Antibody swaps against a DUF2513 domain protein

The target is a DUF2513 domain-containing protein from Paracoccus aminophilus.

Target sequence: MKLDMELVRDILLWIEENQVTPRAEIDDIPIAGKTDVEIGYHVALLCQAGFLDASLEEVTGTDGEDYLIYTVRTIWMTGHDLLDNLRSKSALDEAVALAASAGKGGLISVYKALQDSAVAAMIAYAAARIRGT

Starting antibody Fv (each chain is numbered sequentially; H: marks heavy-chain residues and L: light-chain residues, while target residues have no prefix): VH: QVQLVESGAEVKKPGSSVKVSCKASGGTSSSNVLSWVRQAPGQGPEWMGGIHLTYKAAKYAPKFQGRVTITADDFAGTVYMELSSLRSEDTAMYYCAKRESPSIYRGIAVWGKGTTVTVSS VL: QSVLTQPPSVSAAPGQKVTISCSGSSSNKSISYVSWYQQLPGTAPKLLIYDDDERLSGIPDRFSGSKSGTSATLGITGLQTGDEADYYCGTSLPSPFGGWVFGGGTKLTVL

Co-folded model of the target and the binder:
């Protein structure tokens, strides 16, 4: 299953909007146009990468297949930072492109690249102000 | 408001099986997990197991592992609980139950009306 | 498996306060997120309190919950004759399936 950075953003946005109490647990994140399997896969990636605090549970379906289901408790500080980076259209477009080239294990790599781009933009802005003075 | 309705009361002989159904009606949201809880006369509720409706994956309390099977039929819109090798101590009120959805509460907010299963000779 | 222990009965006069305790199977064992249920005769359990101390919408504020690391307490003030019921505590694992465990119940009599 491919890393979908729009889905990553939408999952984090949904949790941010719908976790109305600090103790709330979330086991159902409805995202339009996405299957529950796609959503669960990305929740698991977010948890494994240290962006979400969640319990992941392996279960066997009546079809004999194994599934990984989730109970989300909170977004970690790094997860809020990732979400903030993904709010801009240009950063989201960069994240989508990075995910397409980096392959399936690349969520942490995409995040680090977005951070590096933000730092480079701040350095370029500061340098431009110094020269324009 | 979500309502849960179990199938009608049943009387069974020892050693047989019972299959109880549950349908949901009304309401605008519900948890992806439906649980079965029973309550024998004069006793507290007892969680038997639950099913995740998306994956059709079930988990059972250790006491019932091997005797209980929980399934869902999306075509019929129904969840089933089957309890086998019935004994007189299985005489109880049986409820289907769920949290609100999203499951932001650690409590069972939605209970069916319950159905009686009586096991007697 | 864990058992939640409750007193079998409590009683008080109308207008008074009662508390109902709930403790884990070992005397000093912490209990996880506690919920409280009221069961009137012939009806299904009704959720009153979730997550230790949060009232479900529509529950009067004379019902309250609290928890220490070893036990939980349901408090009911301004007792009314309609409060006469069985009360259960429950706890769950942090899992979508819940893994619910309930107490044996406390019968509240309003004298």
């Amino acid at each position: 299953m491919k890393l979908d950075m729009e889905l990553v953003r939408d999952i984090l946005l949904w949790i941010e909007e719908n976790q109305v109490t600090p103790r709330a647990e979330i086991d159902d994140i409805p995202i339009a146009g996405k299957t529950d399997v796609e959503i669960g896969y990305h929740v698991a990636l977010l948890c494994q990468a240290g962006f979400l605090d969640a319990s992941l549970e392996e279960v066997t379906g009546t079809d004999g297949e194994d599934y990984l289901i989730y109970t989300v408790r909170t977004i970690w500080m790094t997860g809020h930072d990732l979400l903030d980076n993904l709010r801009s259209k240009s950063a989201l477009d960069e994240a989508v492109a990075l995910a397409a080239s980096a392959g399936k294990g690349g969520l942490i790599s995409v995040y680090k690249a977005l951070q590096d781009s933000a730092v480079a933009a701040m350095i370029a802005y500061a340098a431009a102000r110094i020269r324009g003075t | 408001q979500v309502q849960l309705v179990e199938s009608g009361a049943e009387v069974k002989k020892p050693g047989s099986s019972v299959k109880v159904s549950c349908k949901a009606s009304g309401g605008t949201s519900s948890s992806n997990v439906l649980s079965w809880v029973r309550q024998a006369p004069g006793q507290g509720p007892e969680w038997m197991g639950g099913i995740h409706l998306t994956y059709k994956a079930a988990k059972y309390a250790p006491k019932f592992q091997g005797r209980v099977t929980i399934t869902a039929d999306d075509f019929a819109g129904t969840v089933y609980m089957e309890l086998s090798s019935l004994r007189s101590e299985d005489t109880a009120m049986y409820y289907c139950a769920k949290r609100e959805s999203p499951s932001i509460y650690r409590g069972i907010a939605v209970w069916g009306k319950g159905t009686t299963v009586t096991v007697s000779s | 498996q864990s058992v939640l222990t409750q007193p079998p009965s409590v009683s008080a006069a109308p207008g008074q306060k009662v508390t109902i305790s709930c403790s884990g199977s070992s005397s000093n064992k912490s209990i996880s997120y506690v919920s409280w249920y009221q069961q009137l005769p012939g009806t299904a359990p009704k959720l009153l309190i979730y997550d230790d101390d949060e009232r479900l919408s529509g529950i009067p504020d004379r019902f309250s919950g609290s928890k220490s690391g070893t036990s939980a307490t349901l408090g009911i003030t301004g007792l009314q004759t309609g409060d006469e019921a069985d009360y259960y505590c429950g706890t769950s694992l942090p899992s979508p399936f819940g893994g619910w465990v309930f107490g044996g119940g406390t019968k509240l009599t309003v004298l």

All structures and changes in binding described here are computed predictions, not measurements.

1. H:K59 in CDR-H2 forms a salt bridge with E57, and H:S103 in CDR-H3 hydrogen-bonds to D27. What happens with H:K59E and H:S103D? Result: The mutant is predicted to bind worse than the parent, the best design so far. No reliable pose emerges. Both swaps put an acid where the partner is already acidic, so repulsion is a likely cause.

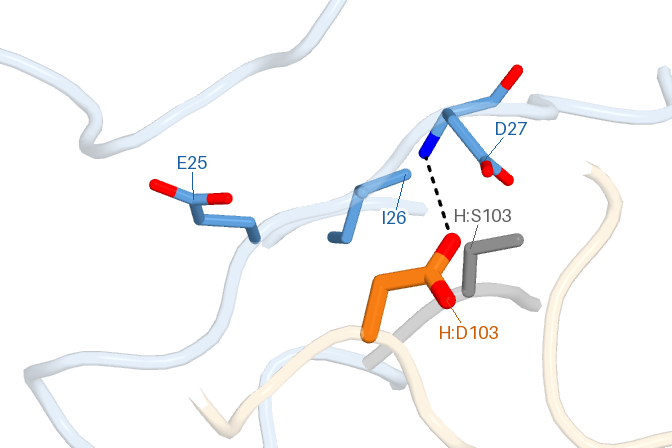
H:S103D with E25, I26 and D27, showing the old side chain in gray, the new one in orange and target residues in blue. Throughout, dashed lines are the polar contacts of just the one model drawn; the text counts only contacts that most of the models share.

2. H:T54 in CDR-H2 rests against D36, on a target helix. How does H:T54K fare? Result: Predicted binding is better, and this mutant becomes the parent. The lysine still touches D36 and forms salt bridges with it and D28, although H:N32 stops packing against D28. A long, positive side chain seems well suited to this acidic patch.

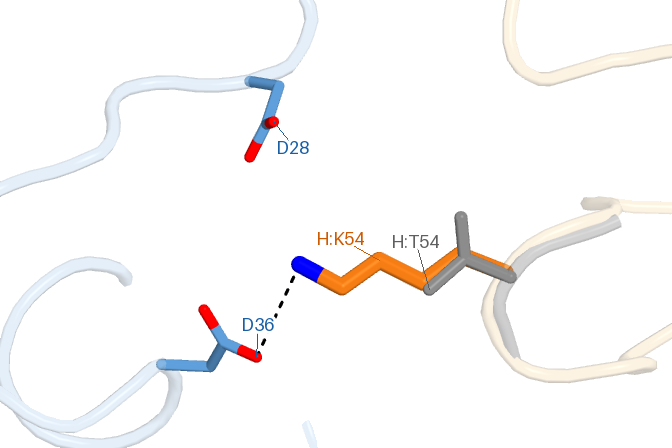
H:T54K with D28 and D36, the old binder overlaid on the new pose.

3. H:K54 now bridges D28 and D36, while H:Y55 hydrogen-bonds to D36 and lies against Y67 and I69. What do H:K54H and H:Y55I do? Result: This mutant is predicted to bind worse. Histidine, shorter and mostly uncharged, only grazes the aspartates, and isoleucine keeps just Y67. New contacts from H:N32 and L:Y33 apparently cannot offset those losses.

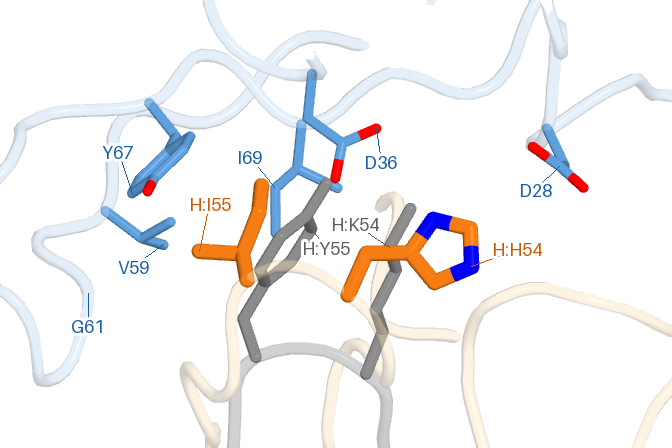
H:K54H and H:Y55I with D28, D36, Y67 and I69.

4. H:E100 in CDR-H3 has no lasting target contact, and L:D53 in CDR-L2 forms a salt bridge with R23. Do H:E100P and L:D53N make a difference? Result: Predicted binding is about the same, and the parent stays. Proline makes no steady contact either, and asparagine only brushes R23. That salt bridge may be dispensable, unless the proline hides its loss.

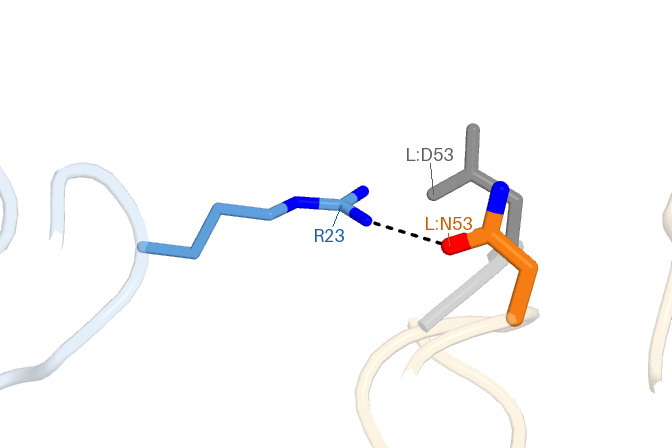
L:D53N with R23.

5. In CDR-L3, L:P96 sits against S55, L56, E57, I69 and Y70, and L:F97 against E57, V59 and I69. What follows from L:P96N and L:F97K? Result: The prediction is for worse binding. Asparagine just skims S55 and T71, lysine hardly reaches E57, and L:S95 loses its hydrogen bond to E57. Compact rings probably cover these partly hydrophobic strands better than flexible polar side chains.

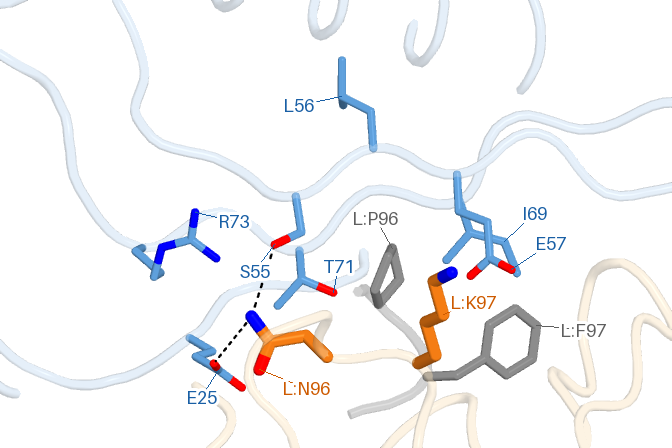
L:P96N and L:F97K with S55, L56, E57, I69 and T71.

6. L:E54 in CDR-L2 lightly touches R23. What if L:E54Y accompanies L:F97K, which again replaces the ring lying on E57, V59 and I69? Result: The pair is predicted to bind worse. Tyrosine settles against R23, but lysine finds no stable partner, L:P96 leaves I69 and L:S95 lets go of E57. Losing the phenylalanine is the likelier cause, though it is not tested alone.

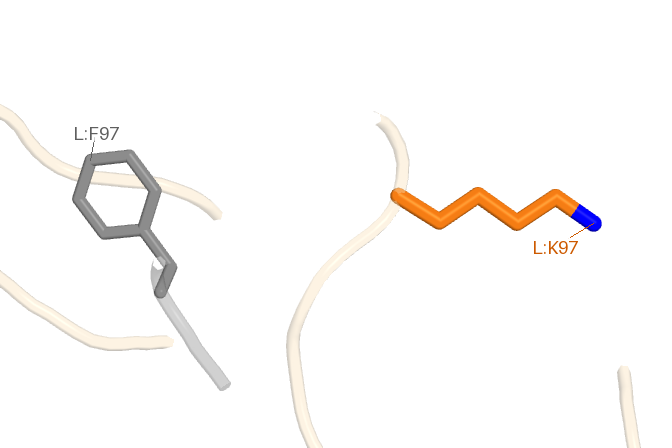
L:F97K, the old binder overlaid on the new pose, with no target residue near enough to draw.

7. H:S29 in CDR-H1 has no steady partner, while H:I104 in CDR-H3 leans on E25 and D27 and shares a backbone hydrogen bond with E25. How do H:S29F and H:I104G compare? Result: The mutant is predicted to bind better, and both swaps carry forward. Glycine keeps the backbone bond, H:R99 gains a salt bridge to D27, and H:R99 and H:N32 bond to the target loop's backbone. Removing bulk may let the loops fit closer. Phenylalanine makes no lasting contact, but an indirect contribution remains possible.

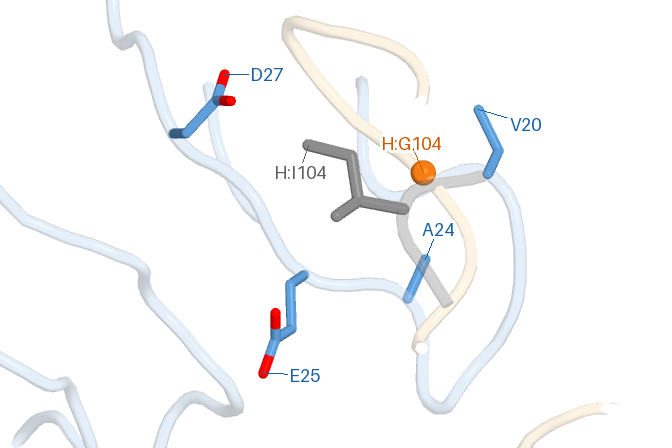
H:I104G with V20, A24, E25 and D27.

8. H:S101 in CDR-H3 hydrogen-bonds to D27, and L:D53 pairs with R23. What comes of H:S101E and L:D53E? Result: Binding is predicted to be worse. L:E53 keeps the salt bridge, but H:E101 brings negative charge next to D27, and H:P102 loses its contact with W14 and its backbone bond to D27. Repulsion may be prying the loops apart.

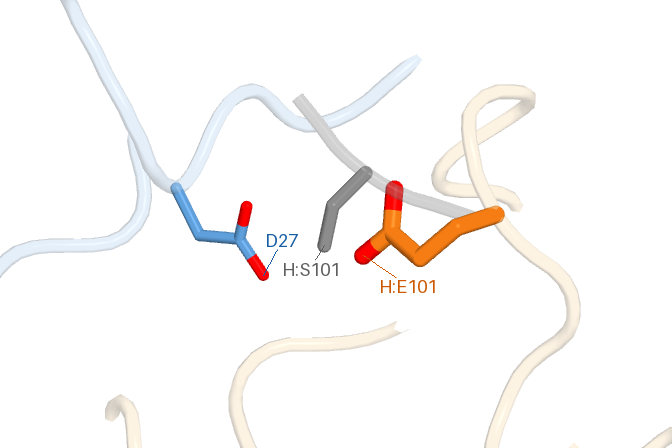
H:S101E with D27.

9. H:P102 in CDR-H3 touches W14 and D28 and bonds to D27 backbone to backbone, while L:P96 covers the strands around E57 and I69. What about H:P102S with L:P96N? Result: This combination is predicted to bind worse. Serine only grazes the target loop. Asparagine hydrogen-bonds to E57 and T71 and still meets I69 and Y70, yet H:Y55 loses D36 and V59. The prolines may supply a shape and stiffness that new hydrogen bonds cannot replace.

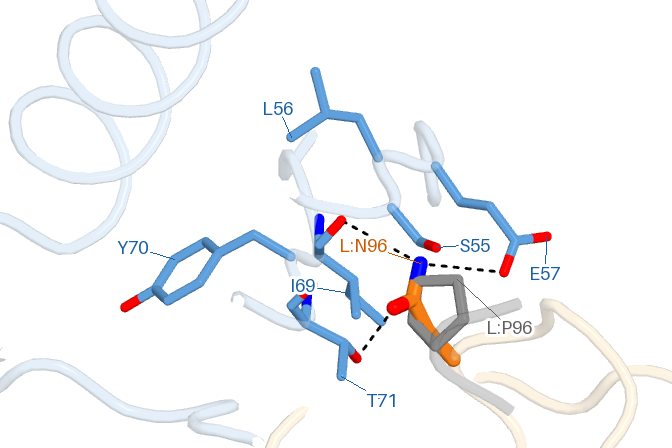
L:P96N with E57, I69, Y70 and T71.

10. H:G104 makes the backbone bond to E25, and framework residue L:Y50 brushes T21. How do H:G104R and L:Y50T fare? Result: Worse binding is predicted. Despite its complementary charge, arginine makes only glancing contact with R23, A24 and E25, and the backbone bond disappears. Threonine has no steady partner. Together with the earlier isoleucine, this suggests that H:104 has little room for bulk.

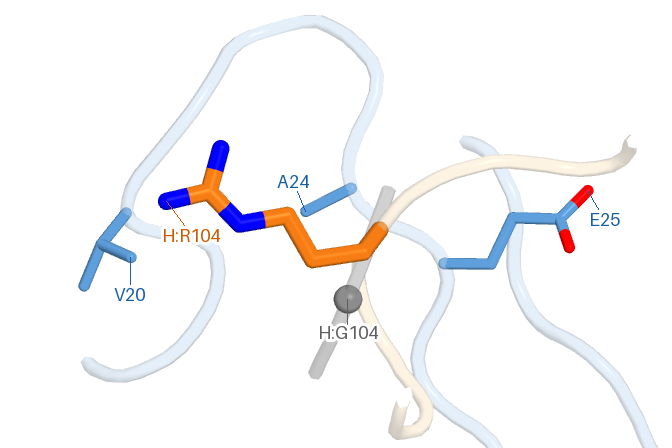
H:G104R with V20, A24 and E25.

11. L:S95 lightly touches S55, E57 and T71, beside the broad contact made by L:P96. What is the effect of L:S95D and L:P96A? Result: The mutant is predicted to bind worse. Aspartate lands near the equally negative E57, and alanine retains only I69. Repulsion and reduced packing could both contribute.

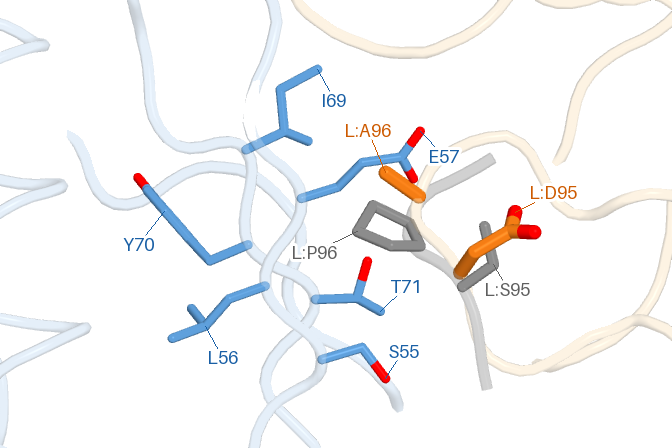
L:S95D and L:P96A with S55, L56, E57, I69, Y70 and T71.

12. H:K59 pairs with E57, while H:R106 in CDR-H3 forms a salt bridge with E25 and bonds to the backbones of R23 and R73. What happens with H:K59Y and H:R106Q? Result: Predicted binding is worse. Tyrosine scarcely meets E57. Glutamine hydrogen-bonds to E25 and the R23 backbone but loses R73. Both salt bridges are gone, suggesting that neutral polar groups are poor substitutes here.

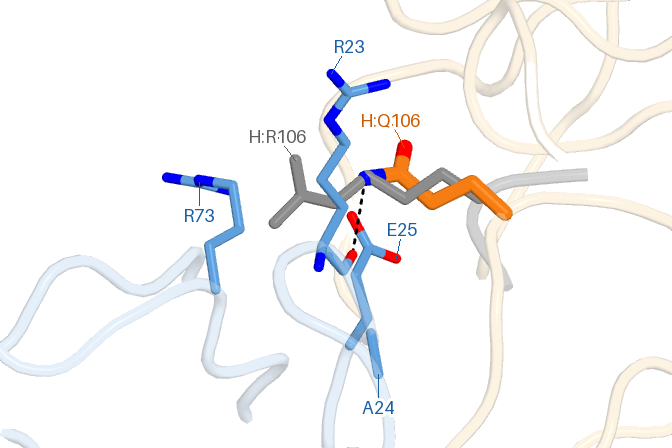
H:R106Q with R23, A24, E25 and R73.

13. H:S103 now touches V20 and hydrogen-bonds to the backbones of N18 and V20, while L:L56 in CDR-L2 has no lasting contact. What do H:S103I and L:L56P bring? Result: This mutant is predicted to bind better and becomes the parent. Isoleucine rests against N18 on a target helix, H:Y105 gains A24, and L:S95 bonds to E57, although H:R99 loses its salt bridge to D27. Proline finds no steady partner. Nonpolar packing may suit H:103, but the swaps' contributions cannot be separated.

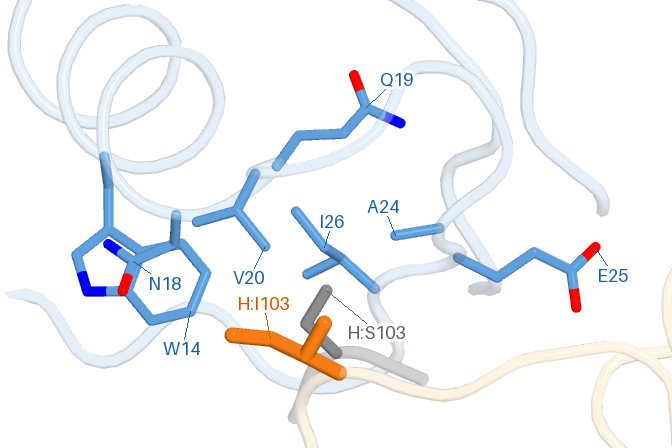
H:S103I with W14, N18, V20 and A24.

14. H:E100 still has no steady partner on the target. Does H:E100L alone matter? Result: It is predicted to bind worse. Leucine makes no lasting contact either, and neighboring H:R99 trades packing against E25 for a bond to its backbone. The contacts do not explain the outcome. Since the proline-containing mutant showed little change, loop shape may matter more than charge.

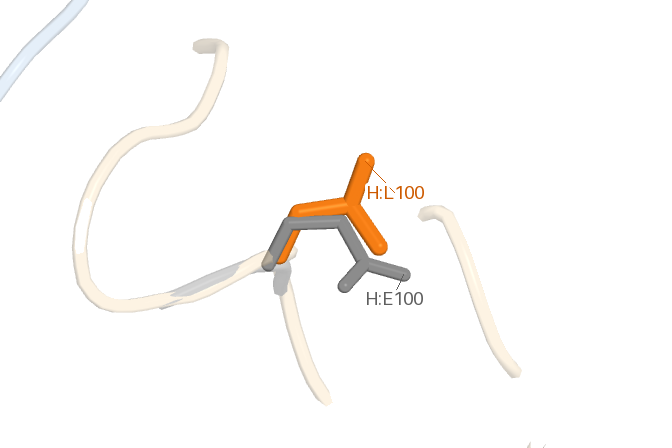
H:E100L, with no target residue near enough to draw.

15. Like H:E100, L:S92 in CDR-L3 lacks a steady target contact. What if H:E100L is joined by L:S92D? Result: Here too the mutant is predicted to bind worse than the parent. Leucine remains without a partner, aspartate sits near E25, and H:R106 loses its bond to the R23 backbone while approaching R73. These like-charge pairings look unfavorable, but the leucine alone could account for the outcome.

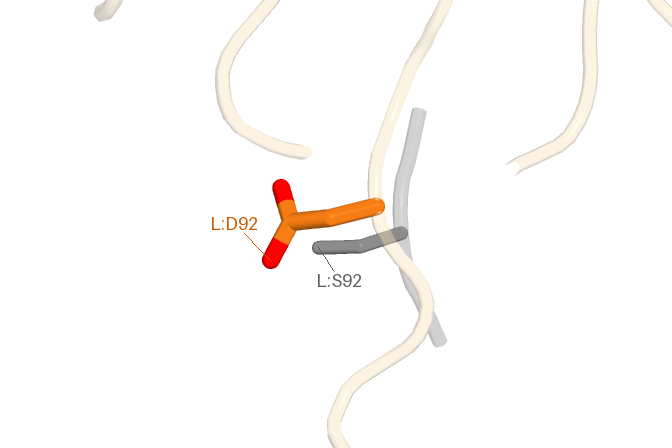
L:S92D, with no target residue near enough to draw.

16. H:S101 hydrogen-bonds to D27, and L:P96 lies across the target's strands. How does H:S101G fare alongside L:P96N? Result: The prediction is worse binding. Glycine loses the D27 contact. Asparagine bonds to E57 and T71 but packs only against I69, and H:Y55 loses its bond to D36. The missing hydroxyl and the narrower packing may both be costly.

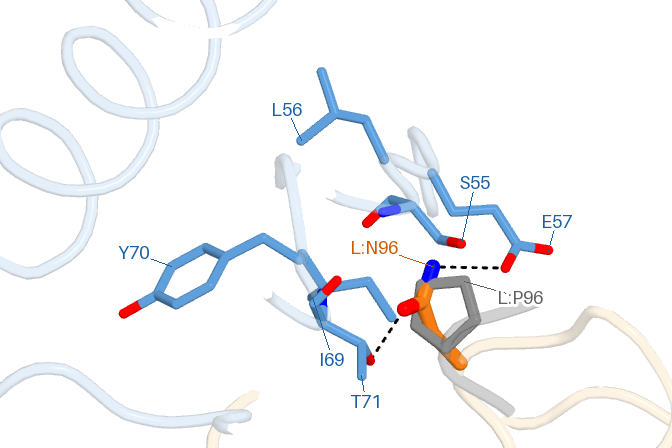
L:P96N with S55, L56, E57, I69, Y70 and T71.

The best design overall is mutant 13, carrying H:S29F, H:T54K, H:S103I, H:I104G and L:L56P. It is predicted to bind far better than the starting antibody, with moderate confidence in the modelled interface.

Final sequence: VH: QVQLVESGAEVKKPGSSVKVSCKASGGTFSSNVLSWVRQAPGQGPEWMGGIHLKYKAAKYAPKFQGRVTITADDFAGTVYMELSSLRSEDTAMYYCAKRESPIGYRGIAVWGKGTTVTVSS VL: QSVLTQPPSVSAAPGQKVTISCSGSSSNKSISYVSWYQQLPGTAPKLLIYDDDERPSGIPDRFSGSKSGTSATLGITGLQTGDEADYYCGTSLPSPFGGWVFGGGTKLTVL

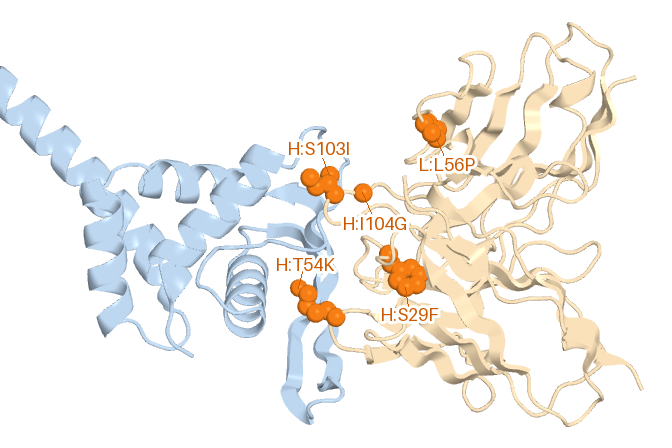
The final complex, with the target in pale blue, the binder in pale orange and side chains that differ from the start as orange spheres.

The predictions favor positive side chains facing this target's acids: H:K54 at D28 and D36, H:K59 at E57, and H:R99 and H:R106 at E25. Only the benefit of H:K54 is isolated by a single swap. On the strands around V59 and I69, they favor the rings of H:Y55, L:P96 and L:F97.

Along the target loop, they favor a close-fitting CDR-H3, with a small hydrogen-bonding H:S101 at D27, backbone bonds from H:P102 and H:G104, and a nonpolar H:I103 against nearby N18. Acidic CDR-L2 residues meet R23, though the charge of L:D53 appears optional.

The predictions argue against new acids near E25, D27 or E57, bulk at H:104, leucine at H:100, and giving up the CDR-L3 rings. Most of these preferences come from paired swaps, so they remain inferences about each position.